# Editing an antibody Fv against a DUF1844 protein

The target was a DUF1844 domain-containing protein from a Planctomycetota bacterium. The site was a largely helical surface mixing hydrophobic and charged side chains.

Target sequence: MPEDAQAKAAPEKEPPAGEEEKEMSFEEAVETPEAKFTILVSSLATQVLVSLGQIENPLSKKKEVDLKSARFSIDLLQMLSDKTRGNLTDIEKRYLDGVLYRLRMGYVEASK

Starting Fv: VH: EVQLVESGGGLVQPGGSLRLSCAASGFDLEDDDMVWVRQAPGKGLEWVAFIFLIINLAYYADTMKGRFTISRDNSKNTLYLQMNSLRAEDTAVYYCTRDYGPNPEEAVWGQGTLVTVSS VL: DIQMTQSPSSLSASVGDRVTITCSASSSIYDLYWYQQKPGKSPKPWIYRASKLASGVPSRFSGSGSGTDFTLTISSLQPEDFATYYCQHLSFTTTTFGQGTKVEIK

A model of the two together, with the target as the first chain:
Amino acid sequence: MPEDAQAKAAPEKEPPAGEEEKEMSFEEAVETPEAKFTILVSSLATQVLVSLGQIENPLSKKKEVDLKSARFSIDLLQMLSDKTRGNLTDIEKRYLDGVLYRLRMGYVEASK
Amino acid sequence: EVQLVESGGGLVQPGGSLRLSCAASGFDLEDDDMVWVRQAPGKGLEWVAFIFLIINLAYYADTMKGRFTISRDNSKNTLYLQMNSLRAEDTAVYYCTRDYGPNPEEAVWGQGTLVTVSS
Amino acid sequence: DIQMTQSPSSLSASVGDRVTITCSASSSIYDLYWYQQKPGKSPKPWIYRASKLASGVPSRFSGSGSGTDFTLTISSLQPEDFATYYCQHLSFTTTTFGQGTKVEIK
Repeated sequence: MPEDAQAKAAPEKEPPAGEEEKEMSFEEAVETPEAKFTILVSSLATQVLVSLGQIENPLSKKKEVDLKSARFSIDLLQMLSDKTRGNLTDIEKRYLDGVLYRLRMGYVEASK
Repeated sequence: EVQLVESGGGLVQPGGSLRLSCAASGFDLEDDDMVWVRQAPGKGLEWVAFIFLIINLAYYADTMKGRFTISRDNSKNTLYLQMNSLRAEDTAVYYCTRDYGPNPEEAVWGQGTLVTVSS
Repeated sequence: DIQMTQSPSSLSASVGDRVTITCSASSSIYDLYWYQQKPGKSPKPWIYRASKLASGVPSRFSGSGSGTDFTLTISSLQPEDFATYYCQHLSFTTTTFGQGTKVEIK
């Protein structure tokens, strides 16, 4: 029975979206996010979290465990690690290593 | 130099609220998992809350039962713990820590801030 | 949920003694960490992944264990080793500390 851990999205700092109807500067106010390696890693990590039942599946709207999908997405992260070996900044490498460590722990625990 | 400095502790009555702050320097909070841990006087360490900052998930010890909320403000590089409905058993030194994952040299603890809940 | 039980809760020993502290988990855990805490100070990382010493930890300290049973050993106790030692397990969505072992020097 799931009792010990409750996953909850932490409140984000982002201010409430204001309405902006007739403002001609609308697109100029919205900055295009910089493409970062850590954003790519975070995207794959989110897929693992969905597959480990920590985030609702966006199609089913339920928290469901799918170990095959979780393993596949972890394998994608590992492949990314292999293909980028020697070519990451220290911050990027630390981030990817930490994500893989945590997600593998979750996979192992869910497989028991 | 990597540092964590907690603040916002103090004396509060039962049922009251308090917000703790943890200011980080030498690294960006958005890049690391962060933890709140507490220690009641003369007692052991007790985990309070964990935030997986990049994915924006938070987990809480069962004893907090929705009374505490962990959050962050990346523009100020500061972690928060909002504590509501405080009880005498919440009296403790509260520490913030940076994740203790695969790299122990990156584990960082603050000096702590004392919260006293009493009539 | 995994409970961590440390033994003993406290001990008193002489300089030069061999000291062993145990930590038992109620089921298999992924990783185990040890911390040292001196009075009035925040905890310090001491041993990680059951057996690897954190930076600056004297070699008289060692950690070992497998499955559910883990130990921290001080081969020759020194006066500066007076402290409380905590074990900690890490799981995916939670973490739990042992209750601590207070080491006092006679």

All structures and binding effects here came from computational prediction, not laboratory measurement. Binder residues carry a VH or VL label, and unlabelled residues belong to the target. Numbering runs sequentially along each chain. Each variant was built on the baseline, the best design up to that point.

1. VL T94K replaced a CDR-L3 threonine that had no steady target contact. The predicted verdict for binding was no real change, so the baseline stayed. Lysine found no partner either, which probably explains the indifference.

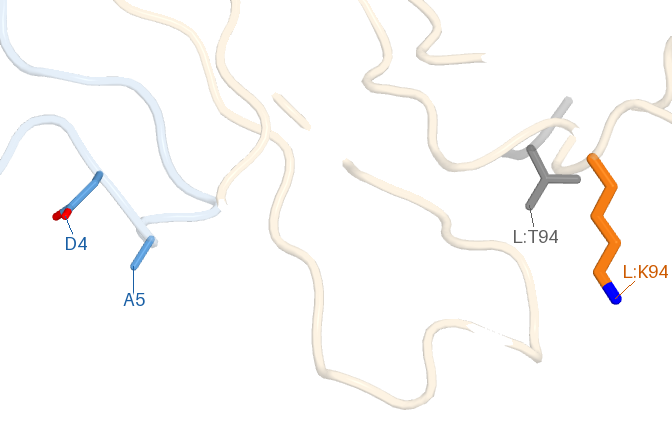
VL T94K is shown with target Asp4 and Ala5, with the old side chain gray, the new one orange and target residues blue. Dashes in these pictures mark polar contacts in a single prediction; some don't hold up in repeat predictions, and the text doesn't count them.

2. VL D31N/S91A changed an aspartate that hydrogen-bonded to and rested against Tyr101, and a serine that grazed Arg102, Met105 and Glu109. In the model, the binder appeared to bind about as tightly, and neither edit was kept. VL Asn31 only brushed Tyr101 and Met105, while VL Ala91 made a backbone hydrogen bond to Arg102, perhaps offsetting the loss.

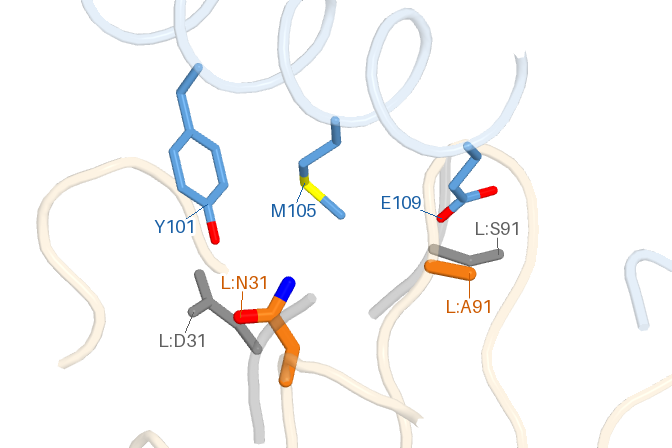
VL D31N/S91A is shown with target Tyr101, Met105 and Glu109.

3. VH Y59W/R98W replaced a tyrosine hydrogen-bonded to Gln54 and an arginine near the similarly charged Arg94. Set against the baseline, this was a weaker predicted binder and was dropped. VH Trp59 kept the bond, and VH Trp98 hardly reached Arg94. The pose shifted, so accommodating the bulky rings may have outweighed any relief from repulsion.

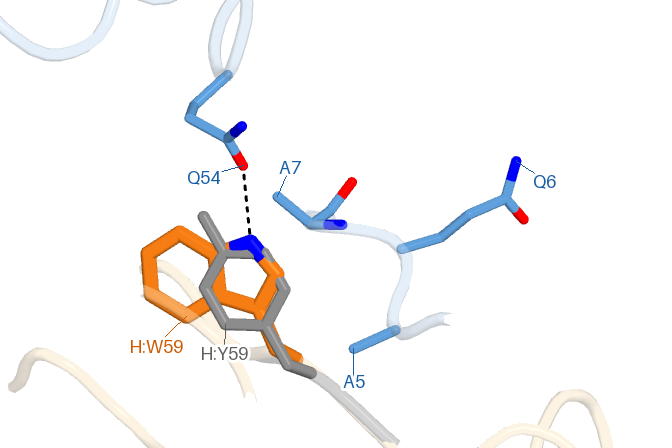
VH Y59W is shown with target Ala5, Gln6, Ala7 and Gln54.

4. VH R98H/VL D31L changed that same arginine and the aspartate bonded to Tyr101. Predicted affinity fell, and the baseline stood. VH His98 had no steady contact, and VL Leu31 lay against Met105. The pose moved and VL Tyr30 lost its packing against Tyr101 and Met105, a possible cost alongside the missing hydrogen bond.

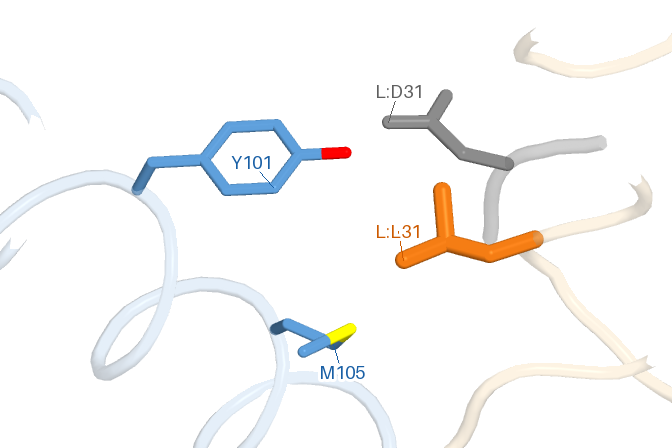
VL D31L is shown with target Tyr101 and Met105.

5. VH D32E/VL D31M lengthened an aspartate salt-bridged to Arg94 and again replaced the one bonded to Tyr101. The pair pushed predicted binding downward and was discarded. VH Glu32 kept the bridge, while VL Met31 touched Tyr101 without hydrogen bonding. That bond may matter, although variant 2 lost it without a net penalty.

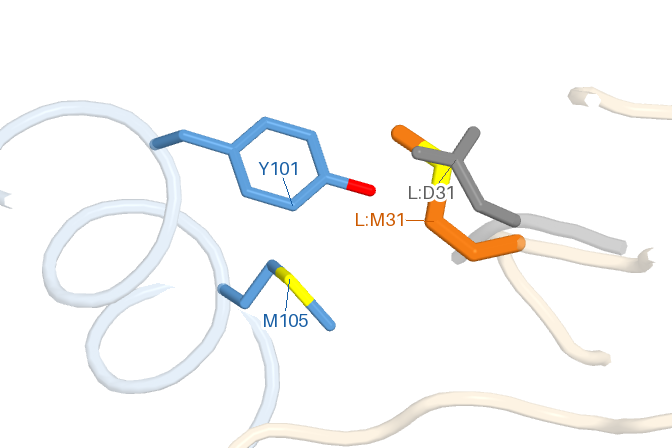
VL D31M is shown with target Tyr101 and Met105.

6. VH D31Y replaced a CDR-H1 aspartate that only skimmed Ile91 and Tyr95. With it in place, the binder was predicted to bind far better and became the baseline. VH Tyr31 settled against Thr38, Ile91 and Tyr95, and in the shifted pose VH Leu53 gained a backbone hydrogen bond to Tyr95. An aromatic ring probably suited this largely hydrophobic patch much better than a short, charged group.

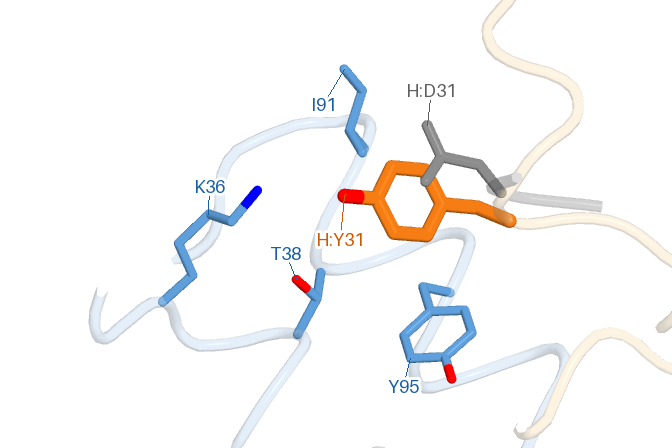
VH D31Y is shown with target Lys36, Thr38, Ile91 and Tyr95.

7. VL L90V shortened a CDR-L3 leucine lying against Arg102 and Met105. The computed verdict was essentially no change, leaving the baseline in place. Valine held only Met105, but the pose shifted and VL Arg49 reached Tyr101, possibly compensating.

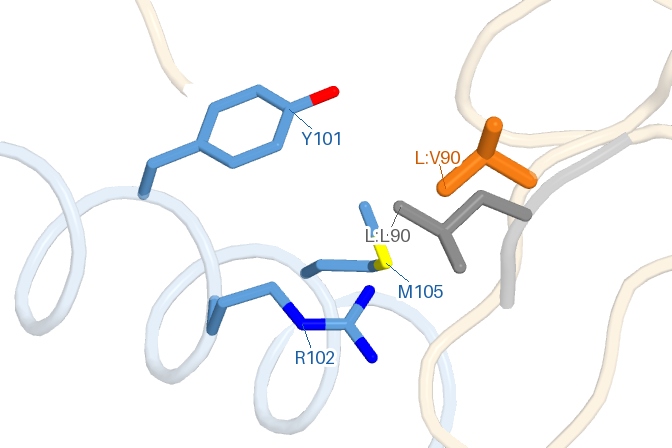
VL L90V is shown with target Tyr101, Arg102 and Met105.

8. VH L53K/VL L90V repeated that shortening and replaced a CDR-H2 leucine touching Tyr95, Gly98, Val99 and Arg102. The modelled binder appeared to bind more tightly, and both edits were carried forward. VH Lys53 touched only Tyr95 and VL Val90 only Met105, but the pose adjusted, bringing VH Phe50 onto Arg102, VH Phe52 onto Leu103 and VH Ile54 onto Ser42. Since VL L90V alone was neutral, the lysine probably drove the gain, perhaps by resettling its loop.

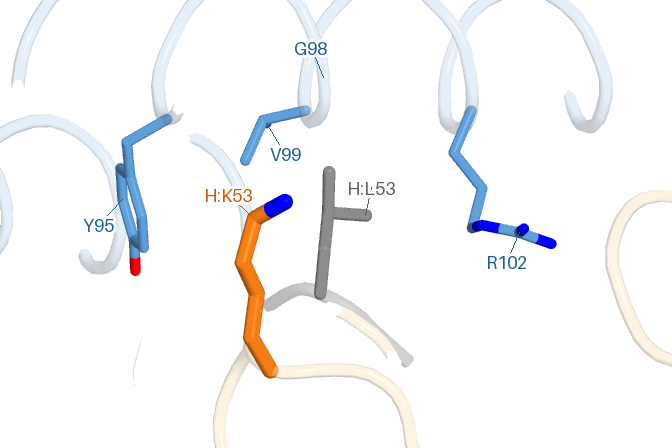
VH L53K is shown with target Tyr95, Gly98, Val99 and Arg102.

9. VH P102M/VL F92H changed a proline against Tyr101 and a phenylalanine nestled among Leu49, Gln54, Arg102, Leu103, Met105 and Gly106. This variant was a weaker predicted binder than the baseline and was set aside. VH Met102 added contact with Asp97, but VL His92 lost Leu49, Leu103 and Met105. A polar ring may have fitted those hydrophobic neighbours poorly, though neither edit was isolated.

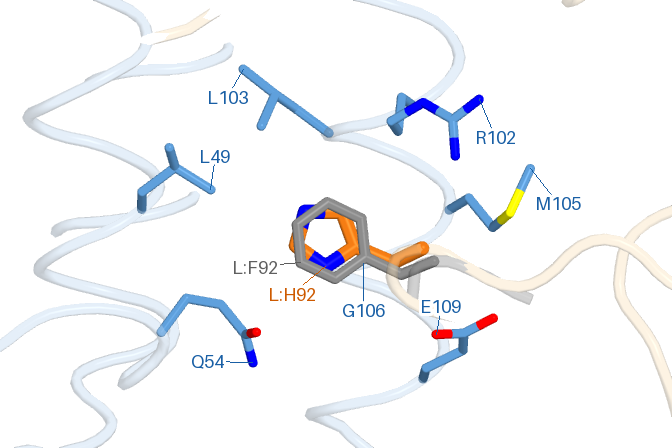
VL F92H is shown with target Leu49, Gln54, Arg102, Leu103 and Met105.

10. VL F92I changed only that phenylalanine, which also made backbone hydrogen bonds to Arg102 and Glu109. Computed affinity fell, so phenylalanine stayed. Isoleucine lost both bonds and the contacts with Leu103 and Met105, suggesting that size and shape mattered beyond simple hydrophobicity.

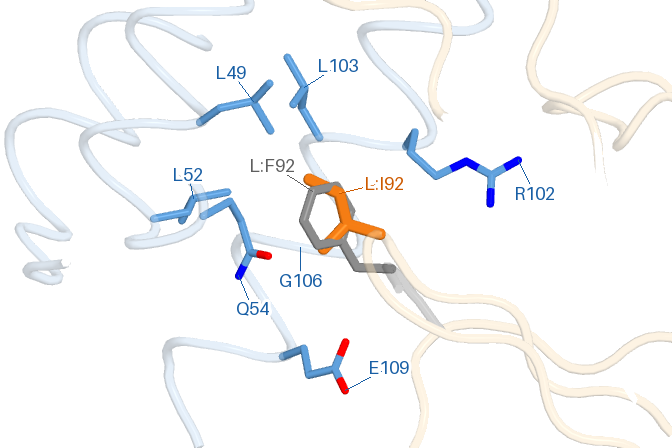
VL F92I is shown with target Leu49, Arg102, Leu103 and Glu109.

11. VH L57H/G101E replaced a leucine resting on Leu49 and Ile55 and a CDR-H3 glycine that scarcely met Tyr101. Basically, predicted binding went nowhere, and neither edit was retained. VH His57 hydrogen-bonded to the Gln54 backbone, VH Glu101 touched Tyr101 and salt-bridged Arg102, and VH Tyr100 engaged Arg94 and Gly98. Lost leucine packing and the cost of burying polar groups may have cancelled these gains.

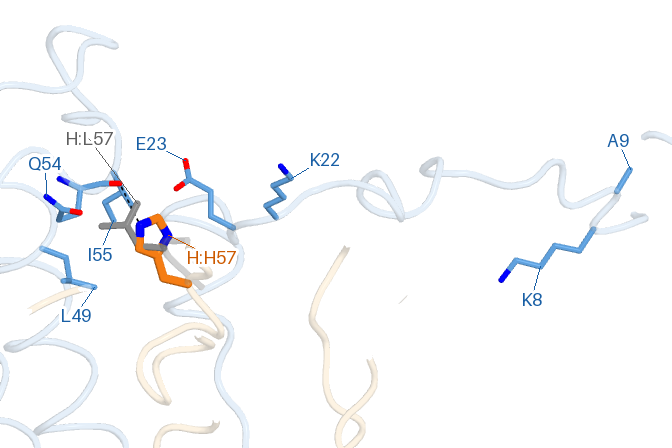
VH L57H is shown with target Leu49, Gln54 and Ile55.

12. VH G101L/VL Y30N changed the same glycine and a CDR-L1 tyrosine lying against Tyr101, Met105 and Val108. With both in place, the binder was expected to bind better and became the baseline. VH Leu101 covered Tyr101, Arg102 and Met105, VH Tyr100 again engaged Arg94 and Gly98, and VL Asn30 had no steady contact. Leucine plausibly took over the tyrosine's packing role, but the edits' contributions were not separated.

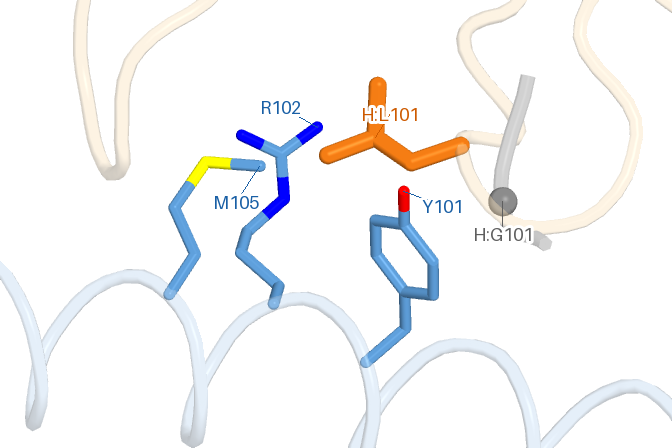
VH G101L is shown with target Tyr101, Arg102 and Met105.

13. VH Y59W/VL F92G replaced the tyrosine contacting Ala7 and Gln54 and the phenylalanine now set between Leu52, Leu103, Met105 and their neighbours. The predicted verdict was severe impairment, and the pair was rejected. VH Trp59 touched Gln54 without a hydrogen bond, and VL Gly92 kept only a backbone bond to Glu109. Losing the phenyl ring probably contributed, in line with variant 10.

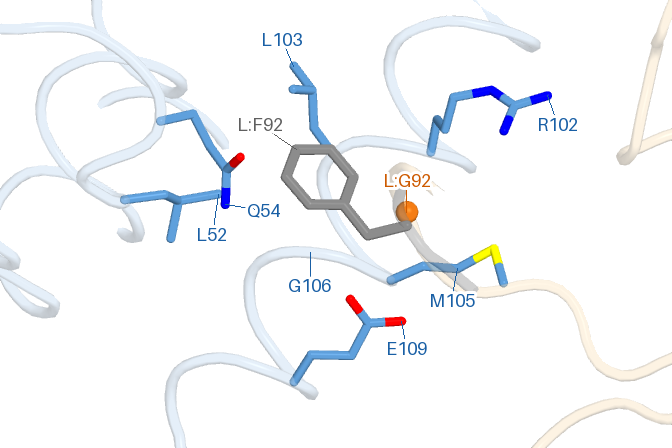
VL F92G is shown with target Leu52, Leu103, Met105 and Glu109.

14. VH Y31F/F50L altered the tyrosine on Thr38, Ile91 and Tyr95 and a phenylalanine against Arg102. The binder appeared about as tight in the prediction, and the baseline remained. VH Phe31 kept Ile91 and Tyr95, and VH Leu50 still met Arg102, suggesting that the tyrosine's hydroxyl was dispensable.

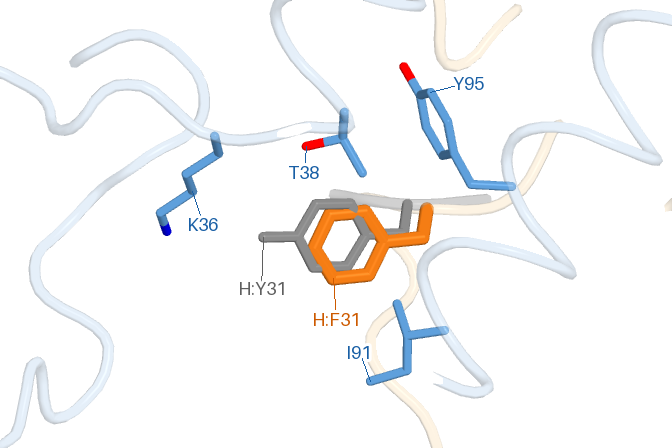
VH Y31F is shown with target Lys36, Thr38, Ile91 and Tyr95.

15. VH D33S/F52L replaced an aspartate salt-bridged to Arg102 and a phenylalanine touching Leu49, Arg102 and Leu103. Compared with the baseline, this was a weaker modelled binder and was not kept. VH Ser33 had no steady contact, and VH Leu52 no longer reached Leu103. Either the lost charge pairing or the reduced packing could have been responsible.

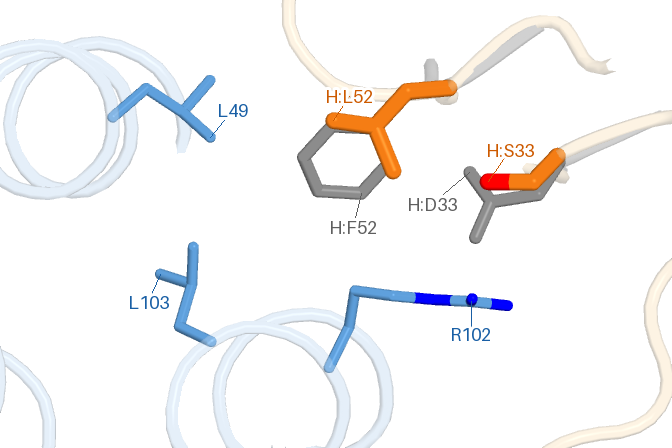
VH D33S/F52L is shown with target Leu49, Arg102 and Leu103.

16. VH F52L/L101A repeated that phenylalanine edit and trimmed the leucine covering Tyr101, Arg102 and Met105. Predicted affinity dropped, and the baseline held. VH Leu52 retained only Arg102 and VH Ala101 only Tyr101, so the smaller side chains probably left the interface underfilled.

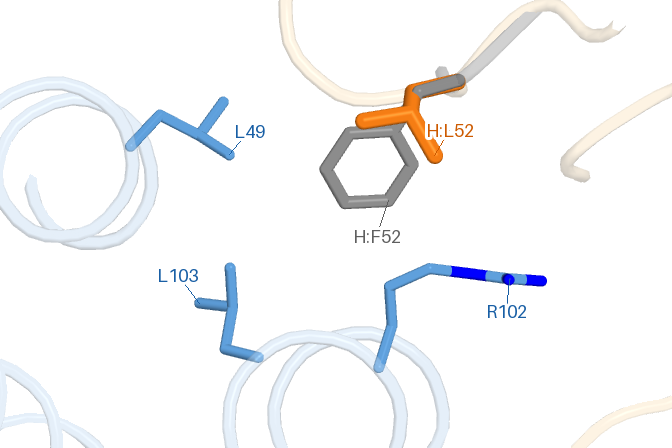
VH F52L is shown with target Leu49, Arg102 and Leu103.

The best design overall was variant 12, carrying VH D31Y/L53K/G101L and VL Y30N/L90V. It was predicted to bind far better than the starting Fv, with a confidently modelled interface.

Final Fv: VH: EVQLVESGGGLVQPGGSLRLSCAASGFDLEYDDMVWVRQAPGKGLEWVAFIFKIINLAYYADTMKGRFTISRDNSKNTLYLQMNSLRAEDTAVYYCTRDYLPNPEEAVWGQGTLVTVSS VL: DIQMTQSPSSLSASVGDRVTITCSASSSINDLYWYQQKPGKSPKPWIYRASKLASGVPSRFSGSGSGTDFTLTISSLQPEDFATYYCQHVSFTTTTFGQGTKVEIK

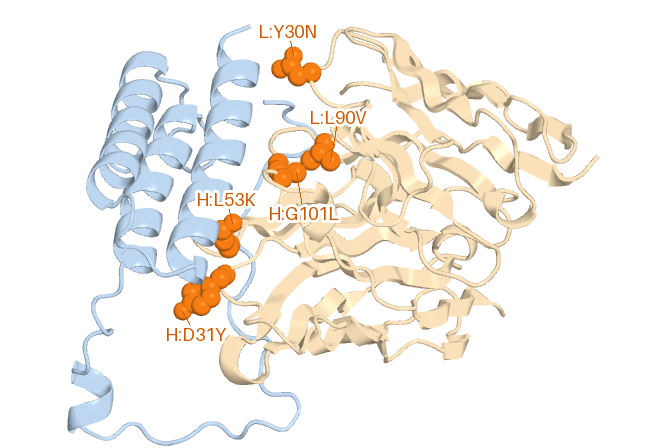
The whole final complex is shown with the target pale blue, the binder pale orange and side chains that differ from the start as orange spheres.

Against this target, the predictions most clearly favored two aromatic side chains: tyrosine or phenylalanine at VH 31 against Ile91 and Tyr95, and phenylalanine at VL 92 beside Leu103 and Met105. Paired edits gave less direct support to VH Phe52 against Leu49 and Leu103, VH Leu101 across Tyr101 and Met105, and VH Lys53 beside Tyr95.

Around that packing, the favored design kept acidic partners for the target's arginines: VH Asp32 and VH Glu106 for Arg94, and VH Asp33 and VH Asp99 for Arg102. The predictions argued against smaller or more polar side chains at VL 92. With less certainty, because other edits came along, they also disfavored shrinking VH Phe52 or VH Leu101, removing the charge at VH 33, placing hydrophobic residues at VL 31, and putting tryptophan at VH 59 or a ring at VH 98.